Designing a nanobody against a Sterolibacterium DUF2589 protein

The nanobody covers a mostly helical surface on a DUF2589 domain-containing protein from Sterolibacterium. Two stretches of helix and nearby loops form a hydrophobic patch bordered by charged side chains.

Target sequence: MSHDHAAAQQDERSFKNEFMQILHTMTIPMFHEFASDARGNGFPADSGEGLDEQGNPYVRVRFILDRRATLDSQPENECTLVFKGLLAEEKIDIHAAYDQRPGKEAAYHETLEIQMINQLGLEDQLTDFLSAAMACRKGEAVPLRKREERAQAAAGQPPAASAASAAATLPAEPQPITIVWKNREKKAG

Starting nanobody: QVQLVESGGGSVQAGGSLRLSCAASGSTSSIKMMGWFRQAPGKEREGVAALLDGGVMTYYANSVKGRFTVSLDNAKNTVYLQMNSLKPEDTALYYCAASQYIAVRKSNPERYQYWGQGTQVTVSA

Backbone model:
Amino acid sequence: MSHDHAAAQQDERSFKNEFMQILHTMTIPMFHEFASDARGNGFPADSGEGLDEQGNPYVRVRFILDRRATLDSQPENECTLVFKGLLAEEKIDIHAAYDQRPGKEAAYHETLEIQMINQLGLEDQLTDFLSAAMACRKGEAVPLRKREERAQAAAGQPPAASAASAAATLPAEPQPITIVWKNREKKAG
Amino acid sequence: QVQLVESGGGSVQAGGSLRLSCAASGSTSSIKMMGWFRQAPGKEREGVAALLDGGVMTYYANSVKGRFTVSLDNAKNTVYLQMNSLKPEDTALYYCAASQYIAVRKSNPERYQYWGQGTQVTVSA
Repeated sequence: MSHDHAAAQQDERSFKNEFMQILHTMTIPMFHEFASDARGNGFPADSGEGLDEQGNPYVRVRFILDRRATLDSQPENECTLVFKGLLAEEKIDIHAAYDQRPGKEAAYHETLEIQMINQLGLEDQLTDFLSAAMACRKGEAVPLRKREERAQAAAGQPPAASAASAAATLPAEPQPITIVWKNREKKAG
Repeated sequence: QVQLVESGGGSVQAGGSLRLSCAASGSTSSIKMMGWFRQAPGKEREGVAALLDGGVMTYYANSVKGRFTVSLDNAKNTVYLQMNSLKPEDTALYYCAASQYIAVRKSNPERYQYWGQGTQVTVSA
């Protein structure tokens, strides 16, 4: 009994330290660069970090594909991507919202093991986020990278020296990626 | 399945202008990102400008901001690089590149599947 509780607390603390290292070395700078590029093109955008109600750390990037807008002026047209560490579950939660208008919601949600996170995968998440946001603005089908390609890359990750080139460059099996609606928007307080 | 042909290179004096063209043919409707790269002798290939999703977003290297402009003529499937206020350090072989995918690392050549053979730009002092 006590060994299981101590091991779980040790594992959660180890997960949190590893997650925070990923945030500081990869996610924060990559989300900041995305927001900077969007702003350089005249779109309202920002990025930032925070904690949710359960104390889970996250990084968020948001933008509006309307150069006439300012942040918070079109909340239903806001595109957001949140990268969160679920400390109790020791998993990564990735949530993207491309359209938040009632009846037209378009979103994506994925839960990953921390070992699946690397720079190429984060580039894929940001790429999918941008592509889907653009497609929603055009009224087009939302194009996402093939889920099997991402799952294959994450699952078969070899040693660090060759992992990115082997896993990330195998787009040989084109299959559609299904967008999953999430109605789990929670409000603080 | 996509072929890219650059043109418009040549020699100019410092302060001059050139317009490079990149004509795309083949399965061009699948292209989501176009980029211009350059490589001077003895240096690594570097991204100069990029155009995403028909021009919704553009990117410029800091060394060319305000001097270079990337644009697209959809009717001709041609991307242009207008280069103004040219400097001797702009001397390089310029390449056009295309990708079927948008990538946030627009200046990374590994993100592009199709490449032209390049056009030389020489800027004399």

Numbering is sequential along each chain rather than following an antibody scheme. The target's F34, F43, L126, L130 and M134 make up the patch, flanked by D37, E123 and K138, and the binder meets them with its CDR2 and CDR3 loops. All structures and outcomes here are computed, and only experiments could confirm them. Each variant edits the running best, initially the starting nanobody.

1. V56D with R111M is predicted to diminish binding. In CDR2, V56 rests against the target's F43 and M134, while R111 in CDR3 forms a salt bridge with target E123. The edits put a charge beside hydrophobic residues and remove a charge pair. Either could matter, but the variant has no reliable modelled position.

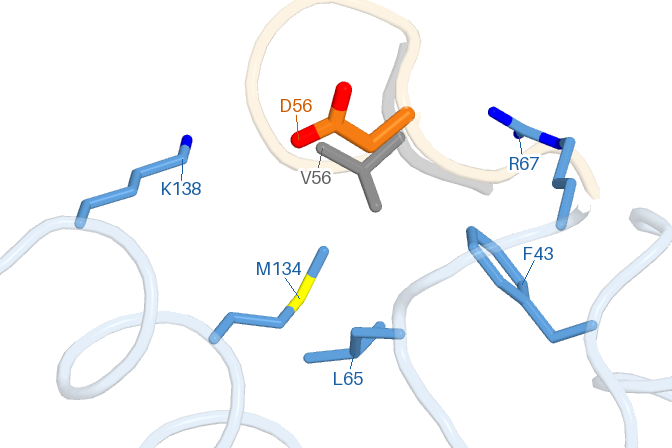
V56D is shown with the old side chain gray, the new one orange, and target F43, L65, R67, M134 and K138 blue. In every panel, a dashed line is a polar contact in that particular model; the text counts only contacts that most of the models share.

2. V56E, M57H and I102T bring a large predicted loss. Binder M57 nestles among the target's A38, N41, F43, L130 and M134, and binder I102 also meets L130. All three edits make hydrophobic contacts polar, a plausible reason that the variant cannot be placed with confidence.

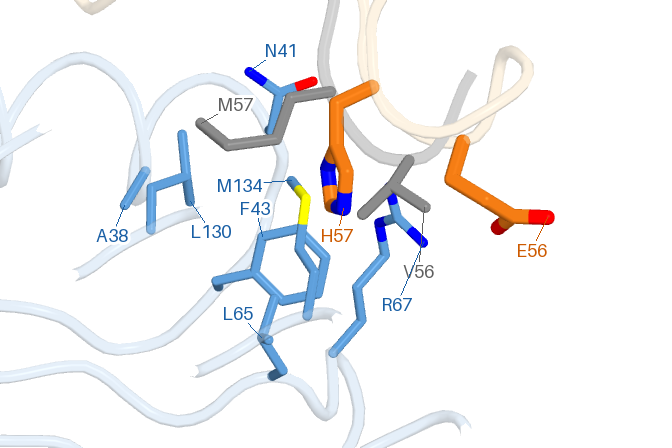
M57H and V56E are laid onto the earlier pose, near target residues including F43, L130 and M134.

3. Y101G with I102M is predicted to be harmless. In CDR3, glycine gives up only a glancing contact with target R145 and K146. Methionine keeps target L130 and reaches S131 and M134 as well, but the wider contact brings the pair no net advantage.

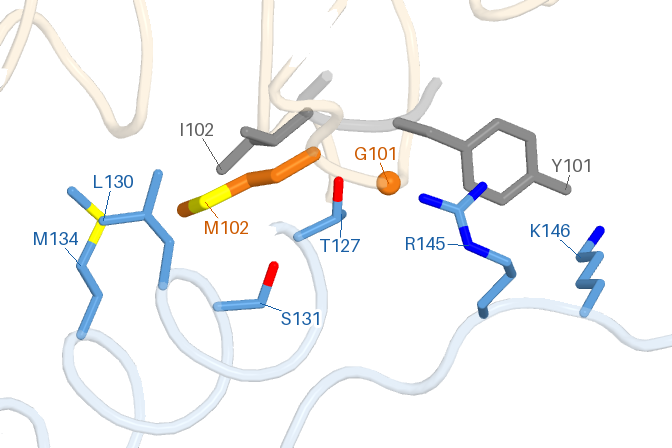
I102M and Y101G appear with target T127, L130, S131, M134, R145 and K146.

4. Y101Q, K106E and R111W together score below the running best. The binder's K106 and R111 pair with the target's D37 and E123, respectively. Removing both positive charges and offering an acid to D37 probably spoils that match, though the new arrangement is too uncertain to inspect.

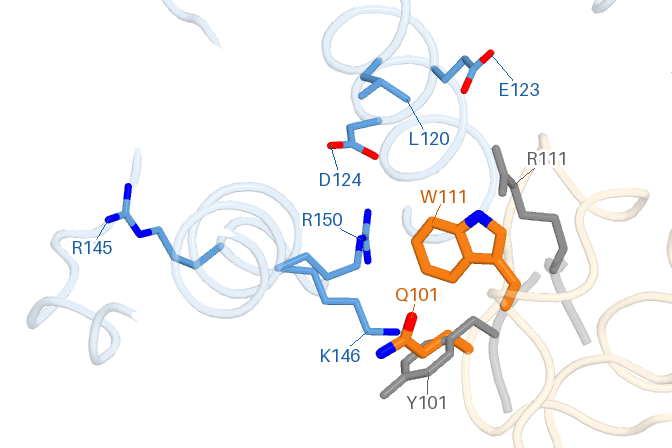
R111W and Y101Q are drawn with target residues including E123, D124, R145 and K146.

5. D53K, V56I and T58M are predicted to be very harmful, and no dependable complex emerges. In the running best, D53 forms a salt bridge with target K138, and T58 makes a backbone hydrogen bond to target N41. Lysine at 53 could turn attraction into repulsion, but its effect cannot be separated from the added bulk at 56 and 58.

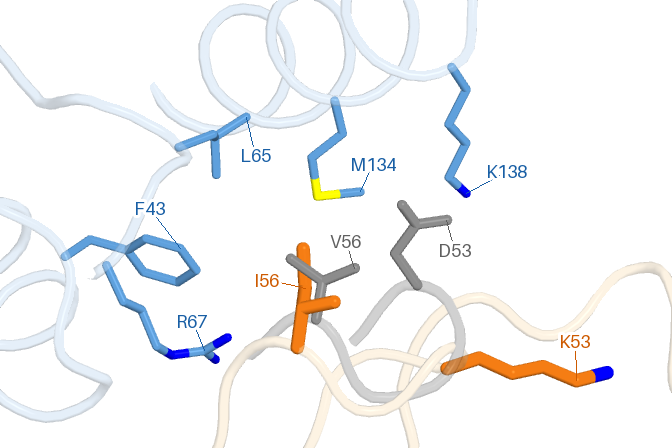
V56I and D53K are shown with target F43, L65, R67, M134 and K138.

6. M57Y with Y101R leaves predicted binding about level. Tyrosine keeps the methionine's partners, adds target D37 and hydrogen bonds to the backbone of target A38, while R101 finds no lasting partner. As the binder shifts, its I102 gains target S131 and its V56 loses target M134. Position 57 apparently has room for an aromatic ring.

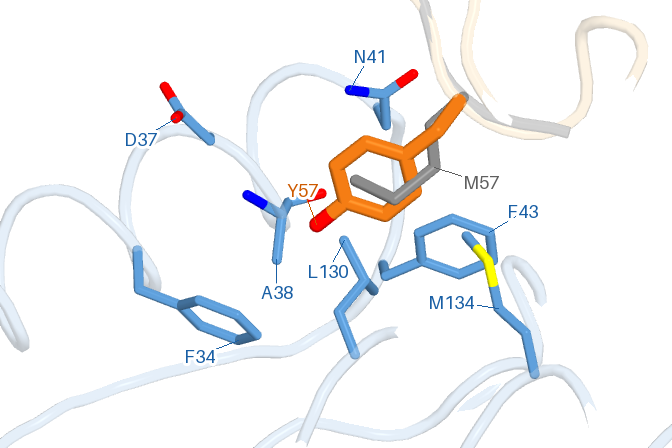
M57Y is shown near target D37, A38, F43 and M134, with the old binder laid onto the new pose.

7. With D53A, V56M and M57H, the binder is predicted to bind much more weakly. Alanine cannot pair with target K138, and the other edits reshape the CDR2 surface that fits target F43 and M134. Without a trustworthy model of the complex, the three effects stay entangled.

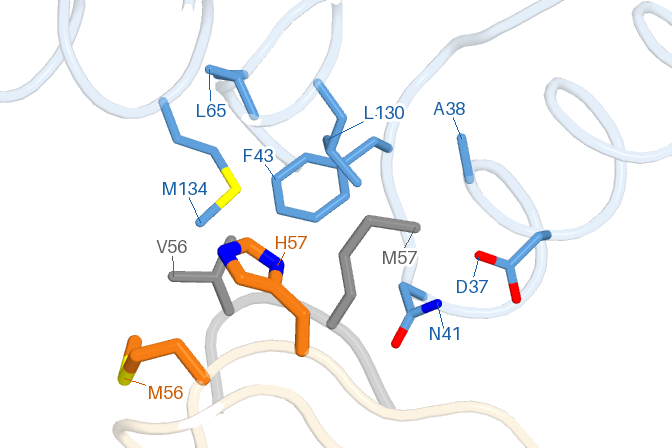
M57H and V56M appear among target residues including N41, F43, L130 and M134.

8. A103S with E110G gives a predicted gain, and both CDR3 edits enter the running best. Serine only grazes target T127, as alanine does, and position 110 has no stable target contact before or after. These contacts do not explain the gain.

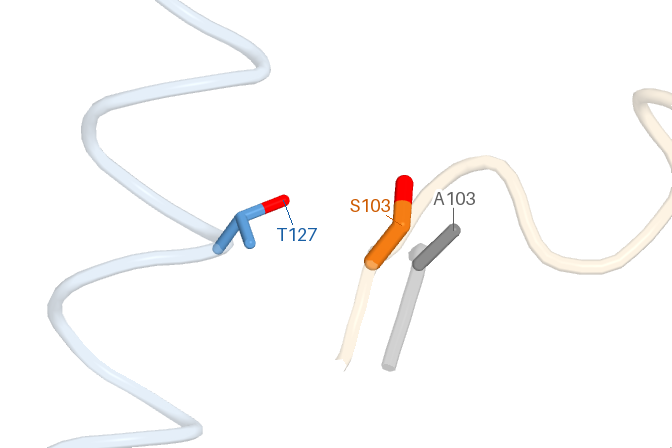
A103S is shown beside target T127.

9. K32P, V56I and V104A score far below the running best and leave the binder's placement uncertain. Binder V104 fits against the target's F34, E123 and L126, a space that alanine would fill less well. K32 has no regular partner, although proline could distort CDR1, and isoleucine may crowd position 56.

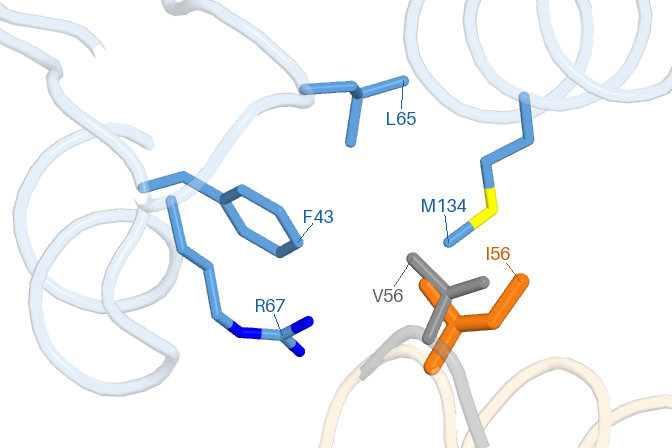
V56I is drawn with target F43, L65, R67 and M134.

10. D53E with T58R makes little predicted difference. Glutamate retains the contact with target M134 and the salt bridge to K138. Arginine keeps the hydrogen bond to target N41, as expected for a bond made through the backbone. The binder shifts, and its M57 loses target M134.

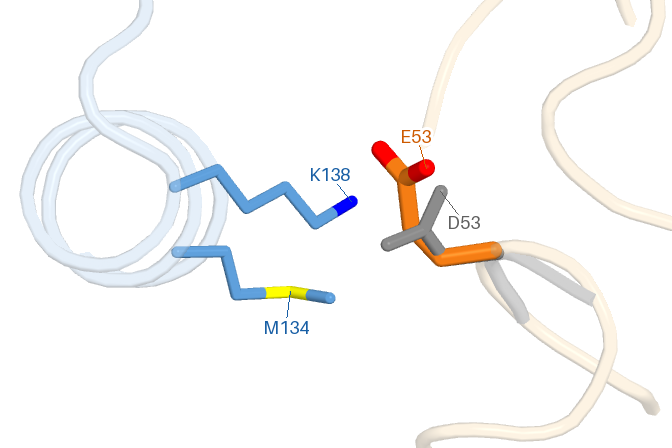
D53E is shown with target M134 and K138, the old binder laid onto the new pose.

11. Y101H and V104I are predicted to be harmless together. Histidine drops the hydrogen bond and packing that Y101 now makes with target E149. Isoleucine preserves the valine's contacts with target F34, E123 and L126 and its backbone bond to T127, so this site seems to accept a slightly larger hydrophobic group.

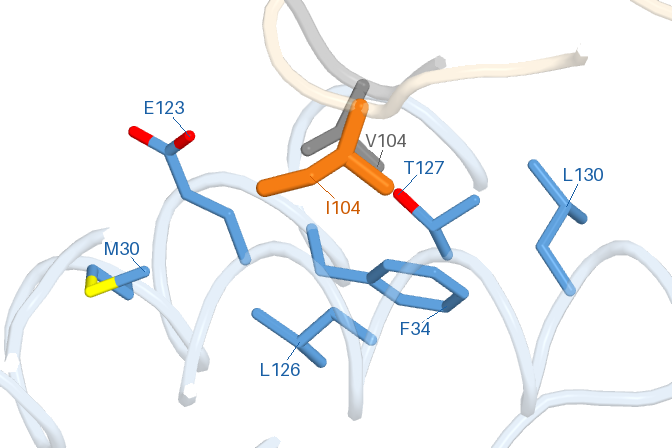
V104I appears with target M30, F34, E123, L126, T127 and L130.

12. A predicted loss follows from D53S with R105Q. The binder's D53 and R105 form salt bridges with the target's K138 and E123, respectively. In the shifted complex, both become hydrogen bonds from neutral side chains. Since the partners stay the same, charge itself probably matters at one or both sites.

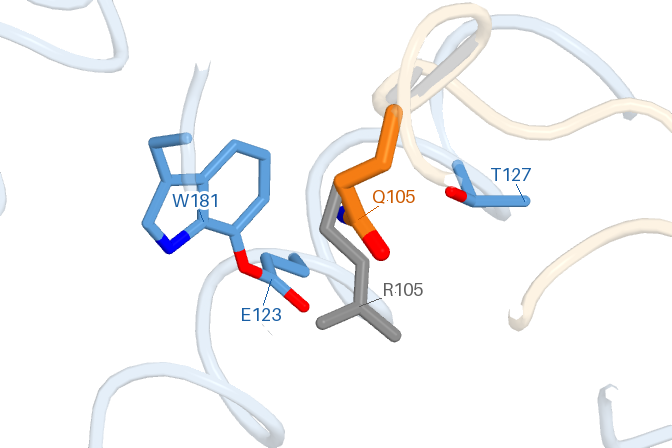
R105Q is shown with target E123, T127 and W181, the old binder laid onto the new pose.

13. I102F, S103A and R111S are predicted to diminish binding sharply. Phenylalanine presses on target S131 and M134, which isoleucine only brushes. Position 103 still skims target T127, and 111 loses a faint contact with target D124. The binder moves and its V104 loses target E123, perhaps because the bulky ring displaces CDR3, though reversing A103S may also contribute.

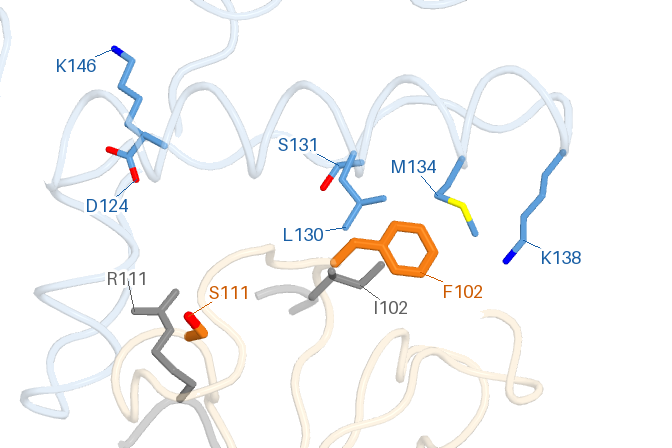
I102F and R111S are drawn with target residues including D124, L130, S131 and M134.

14. T58S, S103R and R105Q are predicted to be harmful. The binder shifts, with S58 keeping the backbone bond to target N41 and R103 only lightly meeting target D124 and T127. Glutamine at 105 again trades the salt bridge to target E123 for a hydrogen bond, a likely cost shared with variant 12.

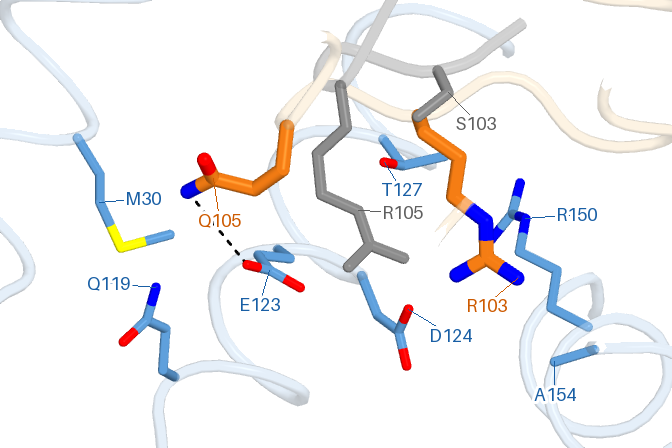
R105Q and S103R appear with target residues including Q119, E123, D124 and T127.

15. T28I, T58V and S107D are predicted to boost binding and are carried forward. Valine maintains the backbone bond to target N41, while neither 28 in CDR1 nor 107 in CDR3 engages the target consistently, before or after. The binder settles differently, but the edited residues' contacts offer no clear cause.

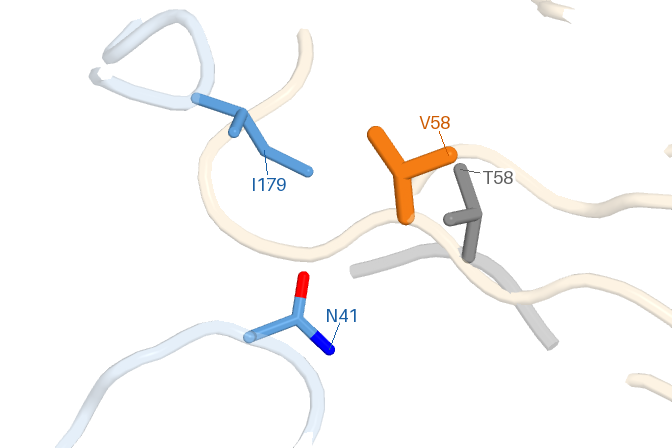
T58V is shown with target N41 and I179.

16. D53F, V58Q and R105Y produce a large predicted loss. In a shifted complex, F53 lies against target L130, S131 and M134, Q58 keeps its bond to target N41, and Y105 touches target E123 and hydrogen bonds to Q119. The salt bridges to target K138 and E123 from positions 53 and 105 are gone, and the new contacts apparently cannot compensate. Binder M57 also loses target F63.

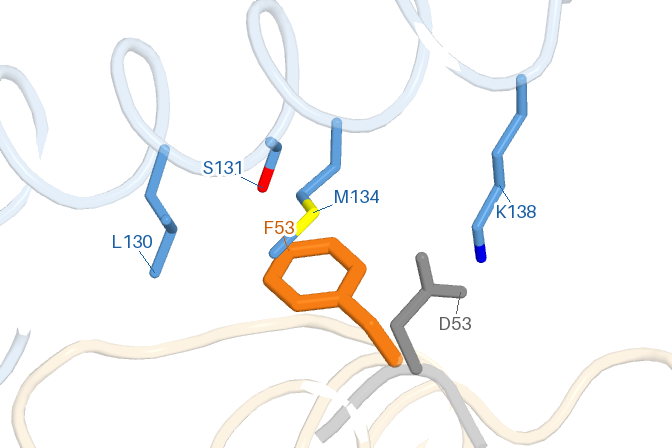
D53F is drawn with target L130, S131, M134 and K138.

17. With L52I, D53E and R111K, the binder is predicted to bind more tightly and becomes the running best. L52 scarcely reaches target L130, whereas I52 sits against target M134. E53 keeps the salt bridge to target K138, while K111 gives up the arginine's bridge to target E123. Because D53E is also in the neutral variant 10, better packing at 52 is a reasonable but unisolated explanation.

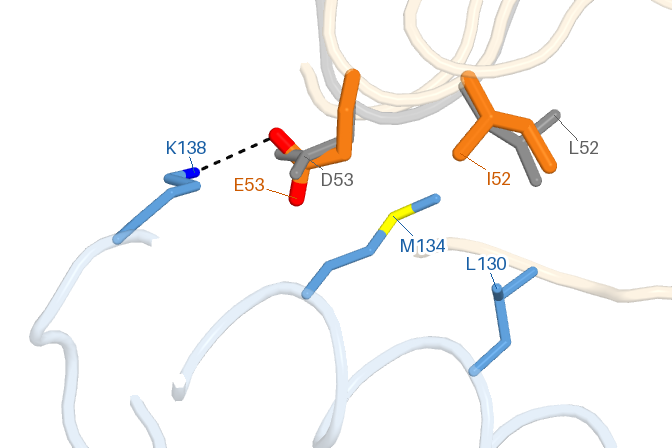
D53E and L52I appear with target L130, M134 and K138.

Variant 17 is the overall best. It carries T28I, L52I, D53E, T58V, A103S, S107D, E110G and R111K, scores far above the starting nanobody, and has a confidently predicted interface.

Final nanobody: QVQLVESGGGSVQAGGSLRLSCAASGSISSIKMMGWFRQAPGKEREGVAALIEGGVMVYYANSVKGRFTVSLDNAKNTVYLQMNSLKPEDTALYYCAASQYISVRKDNPGKYQYWGQGTQVTVSA

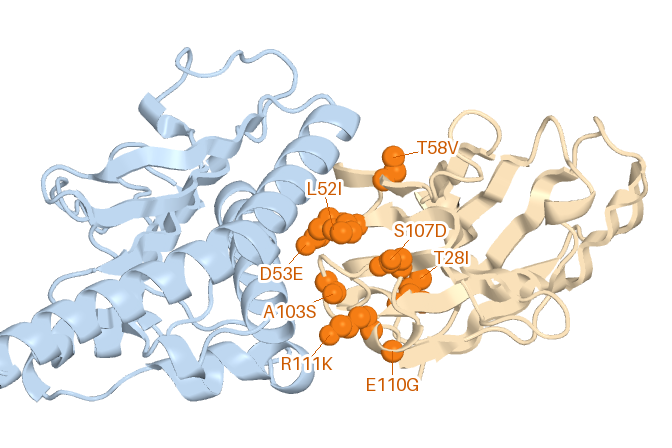
The final complex has the target pale blue, the binder pale orange, and side chains that differ from the start as orange spheres.

Against this target, the predictions favor a well-fitted hydrophobic center with complementary charges around it. In CDR2, I52, V56 and M57 together cover the target's F43, L130 and M134. Tyrosine is tolerated at 57, but every variant that replaces V56 loses, always alongside other edits. In CDR3, valine or isoleucine at 104 suits target F34 and L126, and isoleucine or methionine suits 102.

At the rim, they favor an acid at binder position 53 for target K138, arginine at 105 for target E123 and E33, and lysine at 106 for target D37. Binder position 58 holds target N41 through its backbone with varied side chains, 101 is permissive, and the salt bridge from 111 appears dispensable. Judging from combined edits, the changes to avoid are neutralizing or reversing the charges at 53, 105 and 106, or placing an acid at 56, histidine at 57, phenylalanine at 102 or alanine at 104.